A tyrosine flanked by other tyrosines lies at the heart of this site on a DUF3060 domain-containing protein from Streptomyces, where several strands each contribute an aromatic ring.

The target sequence is MIRHAVRALCAASLIVTPLALSTPAHAVTCTVNGIPRTATNLTGTAGSDYIRCTSIPSAHSVDGLGGSDYIVVTGTVAQGAAVRGGAGSDYLQVNVNNGTVSGGEGIDYCRVSSGNPPQSDCESR

The starting design, an 86-residue minibinder, is SSSSEISDEELIELLKEALKDPENYEPPAVGSKGNLIIPIISHPVPPKVFKDQFQKLSTETLKEILELVKDKEEVKKVIEEILKSR

A model of the two together, with the target as the first chain:
Amino acid sequence: MIRHAVRALCAASLIVTPLALSTPAHAVTCTVNGIPRTATNLTGTAGSDYIRCTSIPSAHSVDGLGGSDYIVVTGTVAQGAAVRGGAGSDYLQVNVNNGTVSGGEGIDYCRVSSGNPPQSDCESR
Amino acid sequence: SSSSEISDEELIELLKEALKDPENYEPPAVGSKGNLIIPIISHPVPPKVFKDQFQKLSTETLKEILELVKDKEEVKKVIEEILKSR
Repeated sequence: MIRHAVRALCAASLIVTPLALSTPAHAVTCTVNGIPRTATNLTGTAGSDYIRCTSIPSAHSVDGLGGSDYIVVTGTVAQGAAVRGGAGSDYLQVNVNNGTVSGGEGIDYCRVSSGNPPQSDCESR
Repeated sequence: SSSSEISDEELIELLKEALKDPENYEPPAVGSKGNLIIPIISHPVPPKVFKDQFQKLSTETLKEILELVKDKEEVKKVIEEILKSR
């Protein structure tokens, strides 16, 4: 009984574990004020931040939080992904937007080269 | 100021280096935290969004920046507006 229970648990665990342990290749990879960061929902600080990202995968986000932030996405904001300036005056520069780009509170400027336009909370495009 | 912030003198030196090769500029990991002046000037960014960042700088430093950014009219306008108001 103990040996069968252990083998059944290990087999079930291995089946689930390989799927759960398969780390997605996708995570937000950015520099925040020159420091590399990787997160599902990447945030800046309450102060002014310079955030540079390549691409933002689906179900991932970048948020500057407070302060005046400069956020650059050189690649693509995927469908279901988001970039947010947050509070304060922010500048968002996105190459391709297939998701959501929003300025947030305050006076924000959002430049999107192609794809979905930025949200209406941005002062200019 | 704190040991993690750059001085105005260090800012000017970093700006000079960034203007030589803006595409390869990376902020230092220490000392440039929260400092947006260099990326604002070295990239095509509307500098009026970040007027508050320029207002923190001394009159002397703003004048030094004006000498360095001869070809960046929008940056010059923001700095000149600040100097006019002082």

All structures, and all effects of substitutions on binding, are computed rather than measured.

That central residue is Tyr70, and its companions on the target are Tyr50, Tyr91 and Tyr109. The starting binder covers them with Pro27, Leu36, Pro39, Val45, Pro46, Val49 and Phe50, while its Asp52 and Gln53 hydrogen-bond to target Ser68 and Ser48, respectively. This design is the initial running best.

Trial 1 puts glutamine in place of Ile38, in the binder's second helix. If this substitution goes ahead, the running best is expected to remain the better binder. Ile38 has no stable contact with the target, so the contacts do not explain why the variant cannot be placed reliably.

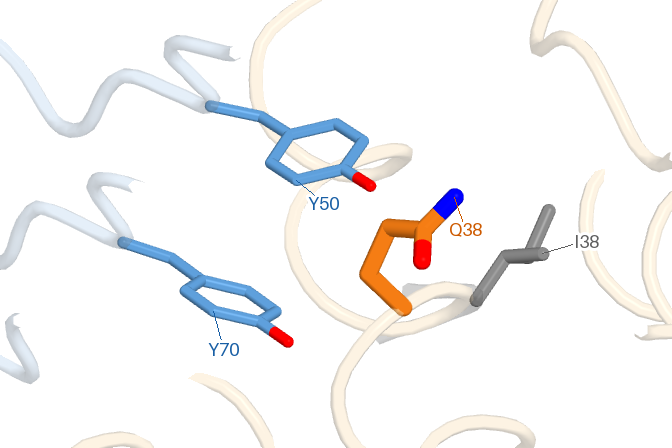
Glutamine (orange) in place of Ile38 (gray), overlaid on the earlier pose, with target Tyr50 and Tyr70 (blue). Dashes in these pictures mark polar contacts in a single prediction; some don't hold up in repeat predictions, and the text doesn't count them.

In trial 2, glutamate in place of Phe50 appears to compromise predicted binding. From the third helix, the phenylalanine rests against target Ser68, Asp69, Tyr70 and Tyr91, whereas the variant finds no dependable pose. A carboxylate probably suits this aromatic and already acidic patch poorly.

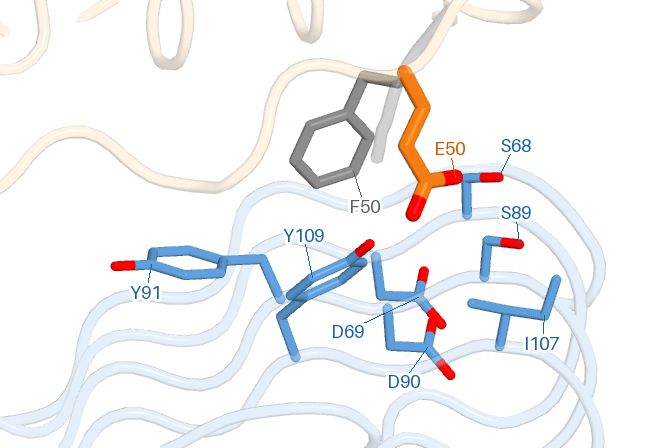
Glutamate in place of Phe50, with target Ser68, Asp69, Ser89, Asp90, Tyr91, Ile107 and Tyr109.

Trial 3, with glycine in place of both Ser32 and Pro44, is computed to be highly favorable for binding and becomes the running best. Both original loop residues only graze the target. Gly32 brushes target Asn33 and Ile35, and Gly44 makes no lasting contact. The gains lie elsewhere: binder Glu26 hydrogen-bonds to target Tyr50 and lies against Arg52, and binder His43 hydrogen-bonds to target Tyr70. More flexible loops may let these residues settle, though neither glycine can be credited alone.

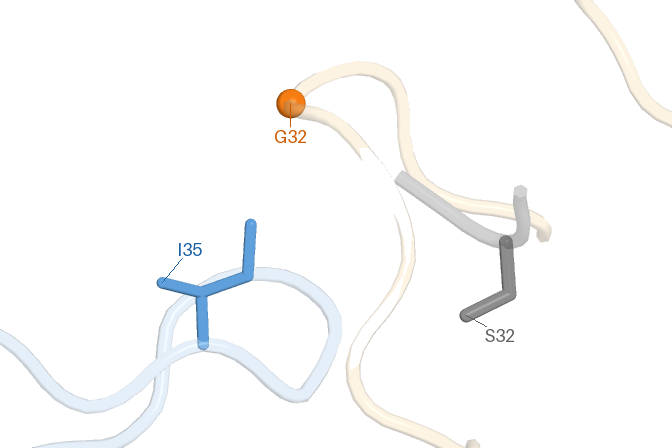
Glycine in place of Ser32, with target Ile35.

If glutamine is put in place of Lys48 and leucine in place of Asp52, as in trial 4, predicted binding stays about level, and the running best is retained. Of these third-helix residues, only Asp52 touches the target, lightly, at Ser48 and Ser68. Neither replacement engages it, so little seems to be lost or gained.

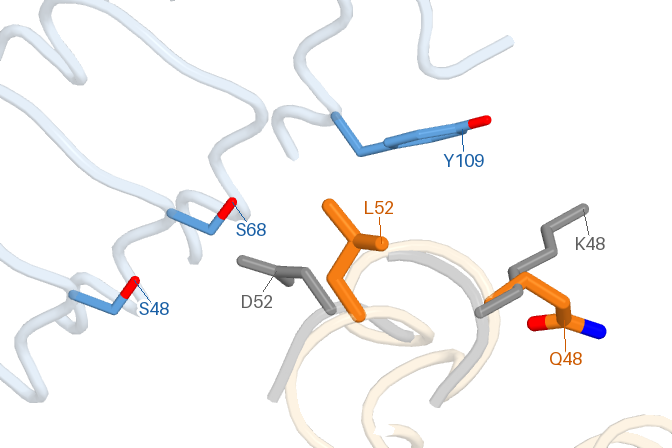
Leucine in place of Asp52 and glutamine in place of Lys48, with target Ser48, Ser68 and Tyr109.

For modelled binding, glutamate in place of binder Gly34 in trial 5 is very harmful. This second-helix glycine skims target Asn33, and the variant has no reliable pose. The position may lack room for a long, charged side chain, or may need glycine's backbone freedom.

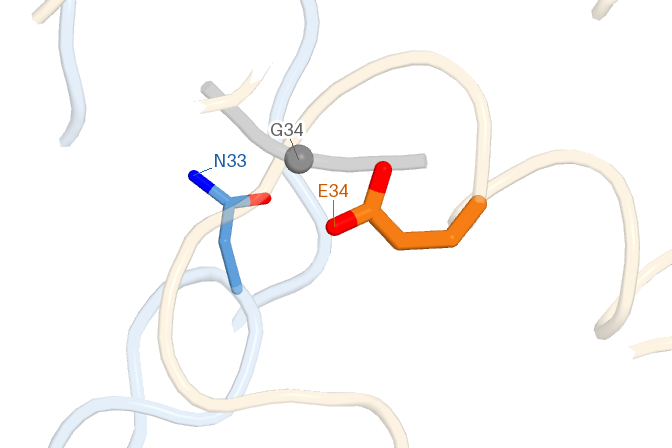
Glutamate in place of binder Gly34, with target Asn33.

Trial 6 puts isoleucine in place of both Leu36 and Pro39, phenylalanine in place of Val49 and lysine in place of Phe50. With these, the binder is predicted to bind far less tightly. Ile39 and Phe49 still meet target tyrosines, but Ile36 makes only glancing contact and Lys50 abandons the phenylalanine's patch. The pose shifts, and binder Glu26 and His43 lose their hydrogen bonds. Losing the ring at position 50 plausibly contributes, as in trial 2.

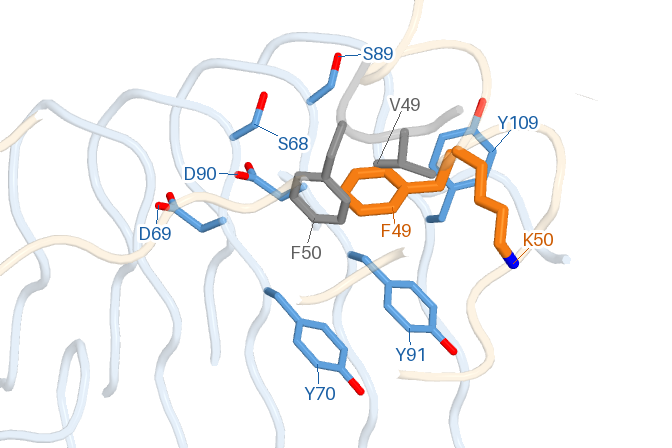
Phenylalanine in place of Val49 and lysine in place of Phe50, with target Ser68, Asp69, Tyr70, Ser89, Asp90, Tyr91 and Tyr109.

If trial 7's serine in place of His43 goes ahead, the running best is expected to be the better binder by far. The histidine's hydrogen bond to target Tyr70 gives way to a backbone bond to target Arg111, perhaps because serine is too short to reach the tyrosine. The binder shifts, gaining contacts through Pro46 and Phe50 but losing those of Glu26 and Leu36 with target Tyr50, Arg52 and Ser48.

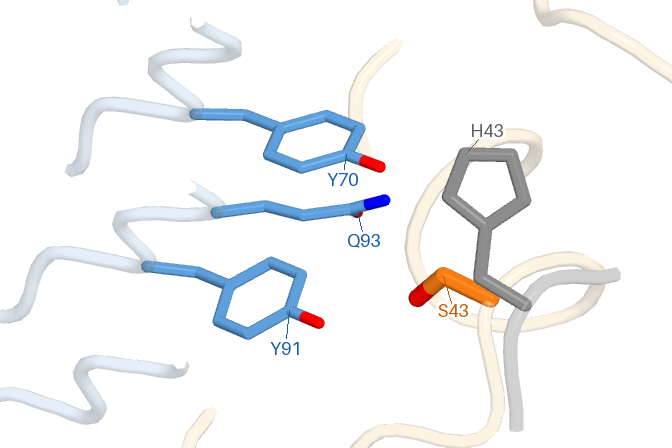
Serine in place of His43, with target Tyr70, Tyr91 and Gln93.

In trial 8, valine in place of Pro27 appears to weaken computed binding. Either residue sits against target Tyr50, but the neighboring binder Glu26 loses its hydrogen bond to that ring's hydroxyl. In this pose, proline may help orient the loop.

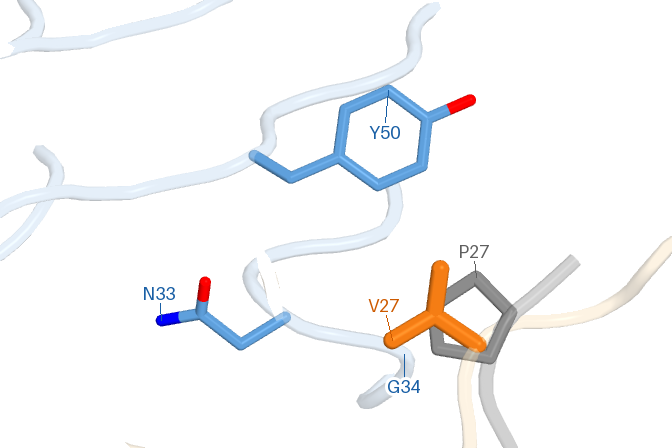
Valine in place of Pro27, with target Asn33, Gly34 and Tyr50.

Isoleucine in place of Val45, in trial 9, is predicted to be unfavorable for binding. This loop position keeps its contact with target Tyr70 and Tyr91, but binder Val49 trades target Ser89 for Tyr91, and binder Glu26 leaves target Arg52. Even one extra carbon seems to disturb a close fit.

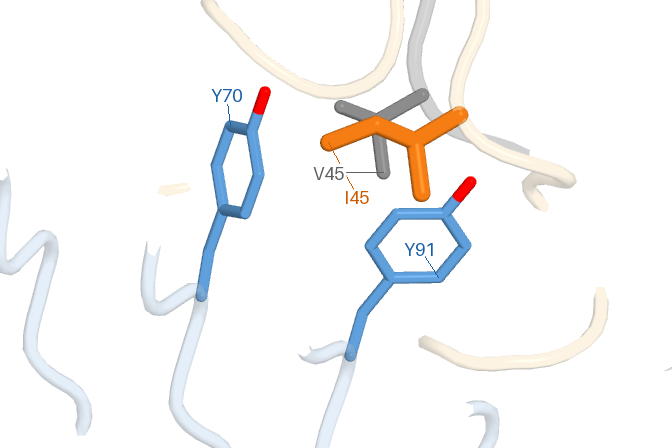
Isoleucine in place of Val45, with target Tyr70 and Tyr91.

When trial 10 again puts glutamine in place of Ile38, now alongside the two new glycines, predicted binding goes up, and the variant becomes the running best. Unlike the isoleucine, Gln38 rests on target Tyr70. The pose shifts: binder Ala29 meets target Tyr50, and binder Ala29 and Gly32 form backbone-to-backbone hydrogen bonds with target Gly34 and Ser48, respectively. These gains apparently outweigh binder Glu26's lost bonds to target Tyr50 and Arg52. The contrast with trial 1 suggests that one or both glycines permit the rearrangement.

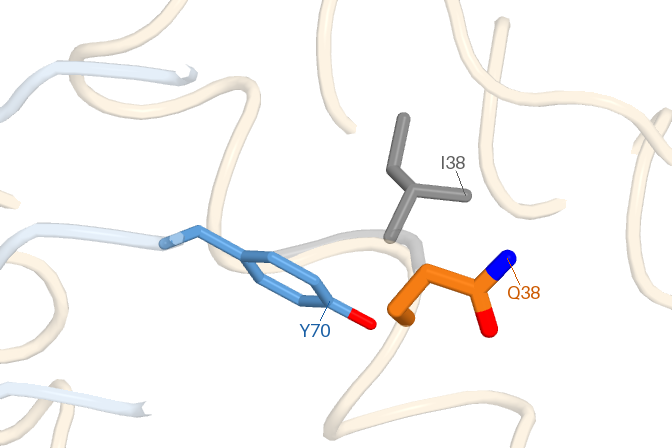
Glutamine in place of Ile38, with target Tyr70.

Trial 11 combines isoleucine in place of Val30, methionine in place of both Asn35 and Phe50, and alanine in place of Gly44. For modelled binding, the set is severely detrimental. No trustworthy pose remains. Previously, binder Asn35 hydrogen-bonds to the backbone of target Asp49, the Gly44 backbone bonds to target Arg111, and Phe50 fills its aromatic patch. Methionine offers neither an amide nor a ring, although the blame cannot be apportioned.

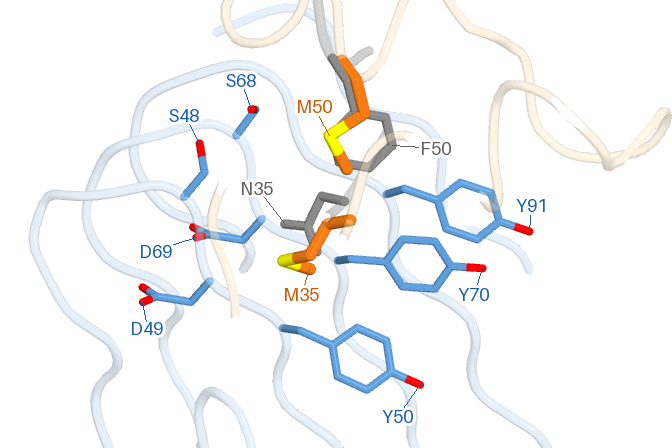
Methionine in place of Asn35 and Phe50, with target Ser48, Asp49, Tyr50, Ser68, Asp69, Tyr70 and Tyr91.

With aspartate in place of Ser2 and asparagine in place of Ser42, in trial 12, the binder is predicted to hold the target less tightly. Neither loop position makes steady contact before or after, yet binder Phe50 withdraws from target Ser68 and Asp69, which suggests an indirect effect.

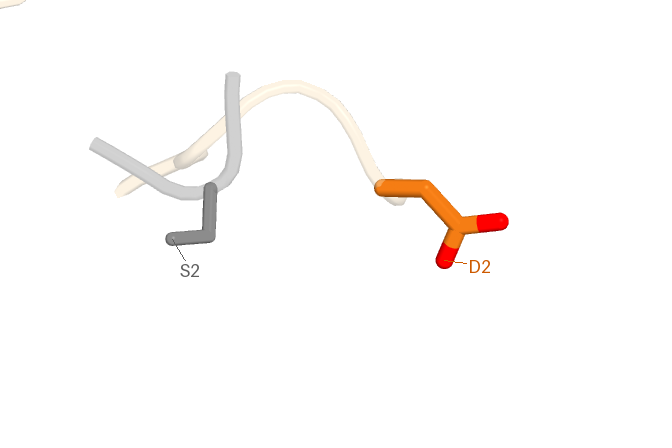
Aspartate in place of Ser2, with no target residue near enough to draw.

If aspartate in place of Ser2 goes ahead alone, as in trial 13, the running best is expected to be roughly matched, and it stays. The position remains off the interface. The preceding loss therefore probably stems from binder Asn42, alone or in combination.

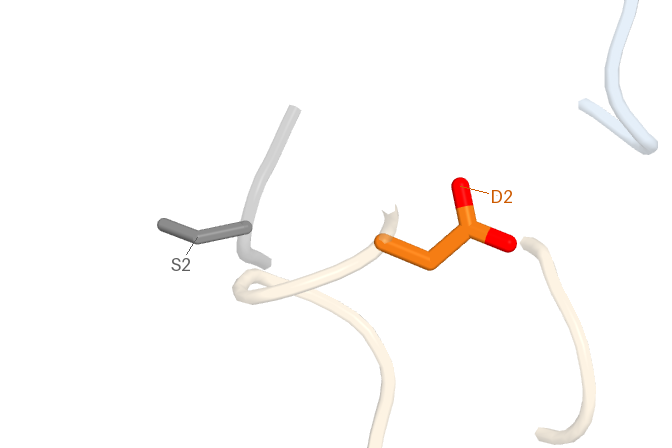
Aspartate in place of Ser2, with no target residue in drawing range.

Trial 14 puts tyrosine in place of Leu14, glutamine in place of Pro27, glutamate in place of Lys48 and valine in place of Ile82. Together they appear to boost predicted binding and are carried into the running best. Gln27 lies against target Tyr50 and Tyr70, whereas the proline has no steady contact in the shifted pose. Glu48 preserves the lysine's packing and hydrogen bond with target Tyr109 and adds a salt bridge to target Arg125. Binder positions 14 and 82 stay off the interface, making the other two likelier contributors, though none is isolated.

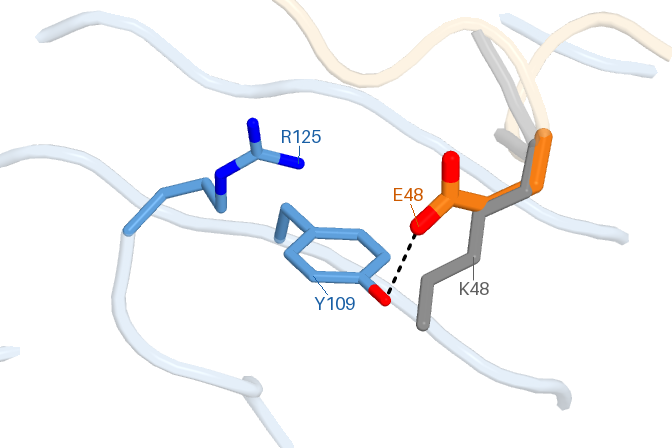
Glutamate in place of Lys48, with target Tyr109 and Arg125.

In trial 15, methionine in place of Ala29, threonine in place of Val30 and arginine in place of both Gly32 and Glu74 are computed to be strongly unfavorable for binding. The variant cannot be positioned with confidence. Bulky side chains may crowd the loop where Ala29 and Gly32 bond to the target backbone, while Arg74 would turn a salt bridge with target Arg125 into a meeting of like charges.

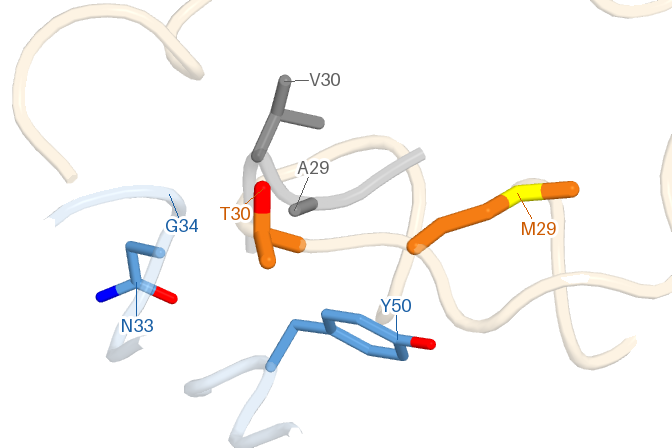
Methionine in place of Ala29 and threonine in place of Val30, with target Asn33, Gly34 and Tyr50.

If tyrosine is put in place of His43 and isoleucine in place of Phe50, as in trial 16, predicted binding drops sharply. Position 43 only brushes a target arginine either way, but Ile50 loses the phenylalanine's contacts. In the shifted pose, binder Gln38 and Pro39 reach target Tyr91, while binder Ala29 releases target Gly34 and Tyr50, and binder Val45 leaves target Tyr70. Hydrophobicity alone may be insufficient at position 50, though Tyr43 could share the blame.

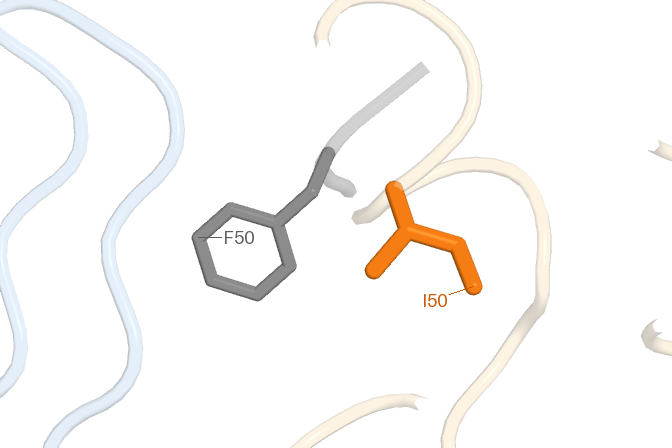
Isoleucine in place of Phe50, with no target residue close enough to show.

For modelled binding, trial 17's tryptophan in place of Gly44 and tyrosine in place of Val45 are very damaging. In the running best, the Gly44 backbone hydrogen-bonds to target Tyr91, and Val45 nestles against target Tyr70 and Tyr91. The variant has no credible pose, probably because large rings overfill this space.

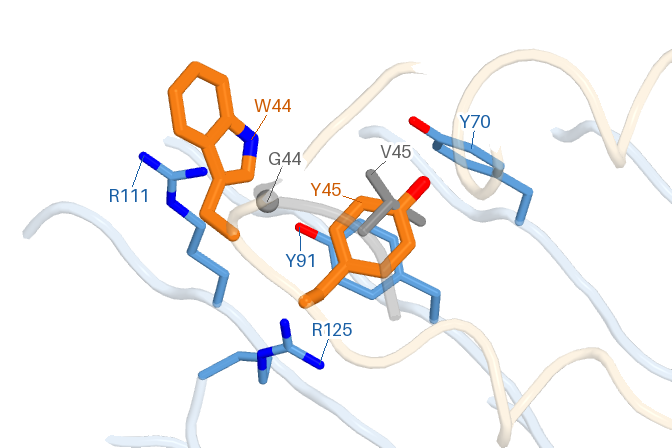
Tyrosine in place of Val45 and tryptophan in place of Gly44, with target Tyr70, Tyr91, Arg111 and Arg125.

With histidine in place of Ser2, methionine in place of Val45, valine in place of Pro46 and threonine in place of Asp52, the trial 18 binder is expected to bind much less tightly. Its placement becomes uncertain. The loss could reflect disruption of Val45's fit, of Pro46's packing against target Tyr91, Tyr109 and Arg125, or of Asp52's hydrogen bond to target Ser68.

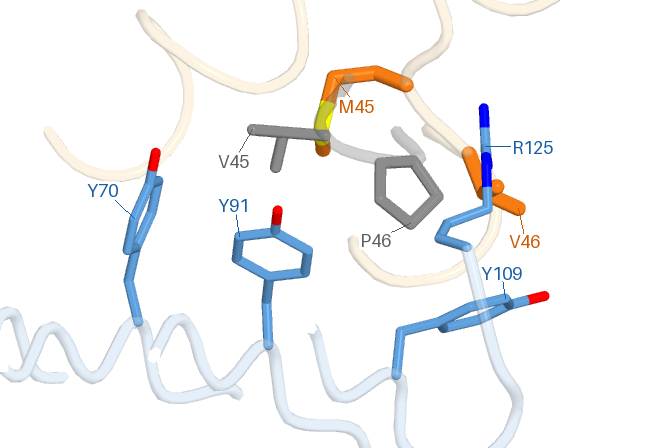
Methionine in place of Val45 and valine in place of Pro46, with target Tyr70, Tyr91, Tyr109 and Arg125.

If trial 19's isoleucine in place of Asp52 and lysine in place of Glu74 go ahead, the running best is predicted to be much the better binder. The hydrogen bond to target Ser68 and the fifth helix's salt bridge to target Arg125 disappear, and binder Ala29, Val45 and Glu48 also lose contacts. Position 52 tolerates leucine in trial 4, so the charge reversal is a plausible cause, although Asp52 has no hydrogen bond to lose in that earlier pose.

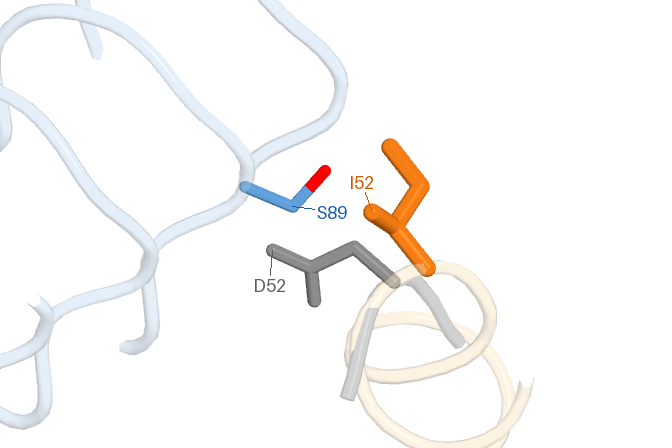
Isoleucine in place of Asp52, with target Ser89.

The best design overall comes from trial 14. It has a confidently modelled interface and is predicted to bind far better than the start, carrying Tyr14, Gln27, Gly32, Gln38, Gly44, Glu48 and Val82 as its substitutions.

Its sequence is SSSSEISDEELIEYLKEALKDPENYEQPAVGGKGNLIQPIISHGVPPEVFKDQFQKLSTETLKEILELVKDKEEVKKVIEEVLKSR

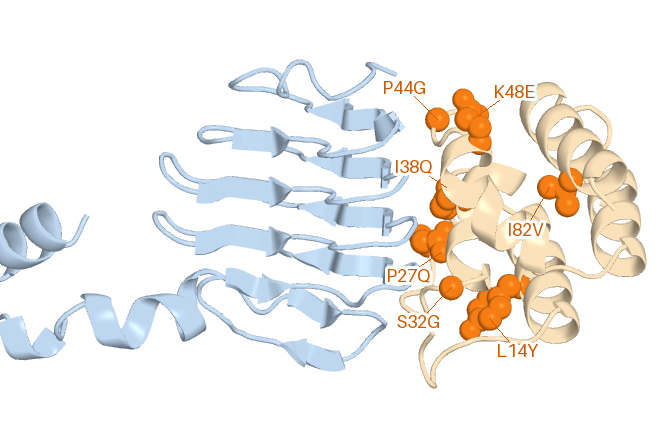
The final complex, with the target pale blue, the binder pale orange and the side chains that differ from the start as orange spheres.

The predictions favor a binder that covers the target's tyrosines closely and secures the edges with polar bonds. On the binder, that means phenylalanine at 50, compact nonpolar residues at Val45, Pro46 and Val49, and glutamines at 27 and 38 lying against target Tyr70. Small residues at 29, 32, 34 and 44 appear to let the backbone approach, and Gln38 helps only once the new glycines are present. Around this core, binder Asn35 and Asp52 supply hydrogen bonds, while acidic residues at 48 and 74 pair with target Arg125. The predictions disfavor replacing the Phe50 ring, enlarging Val45, crowding the small residues or putting positive charge at 74, although several of these lessons rest on combined substitutions.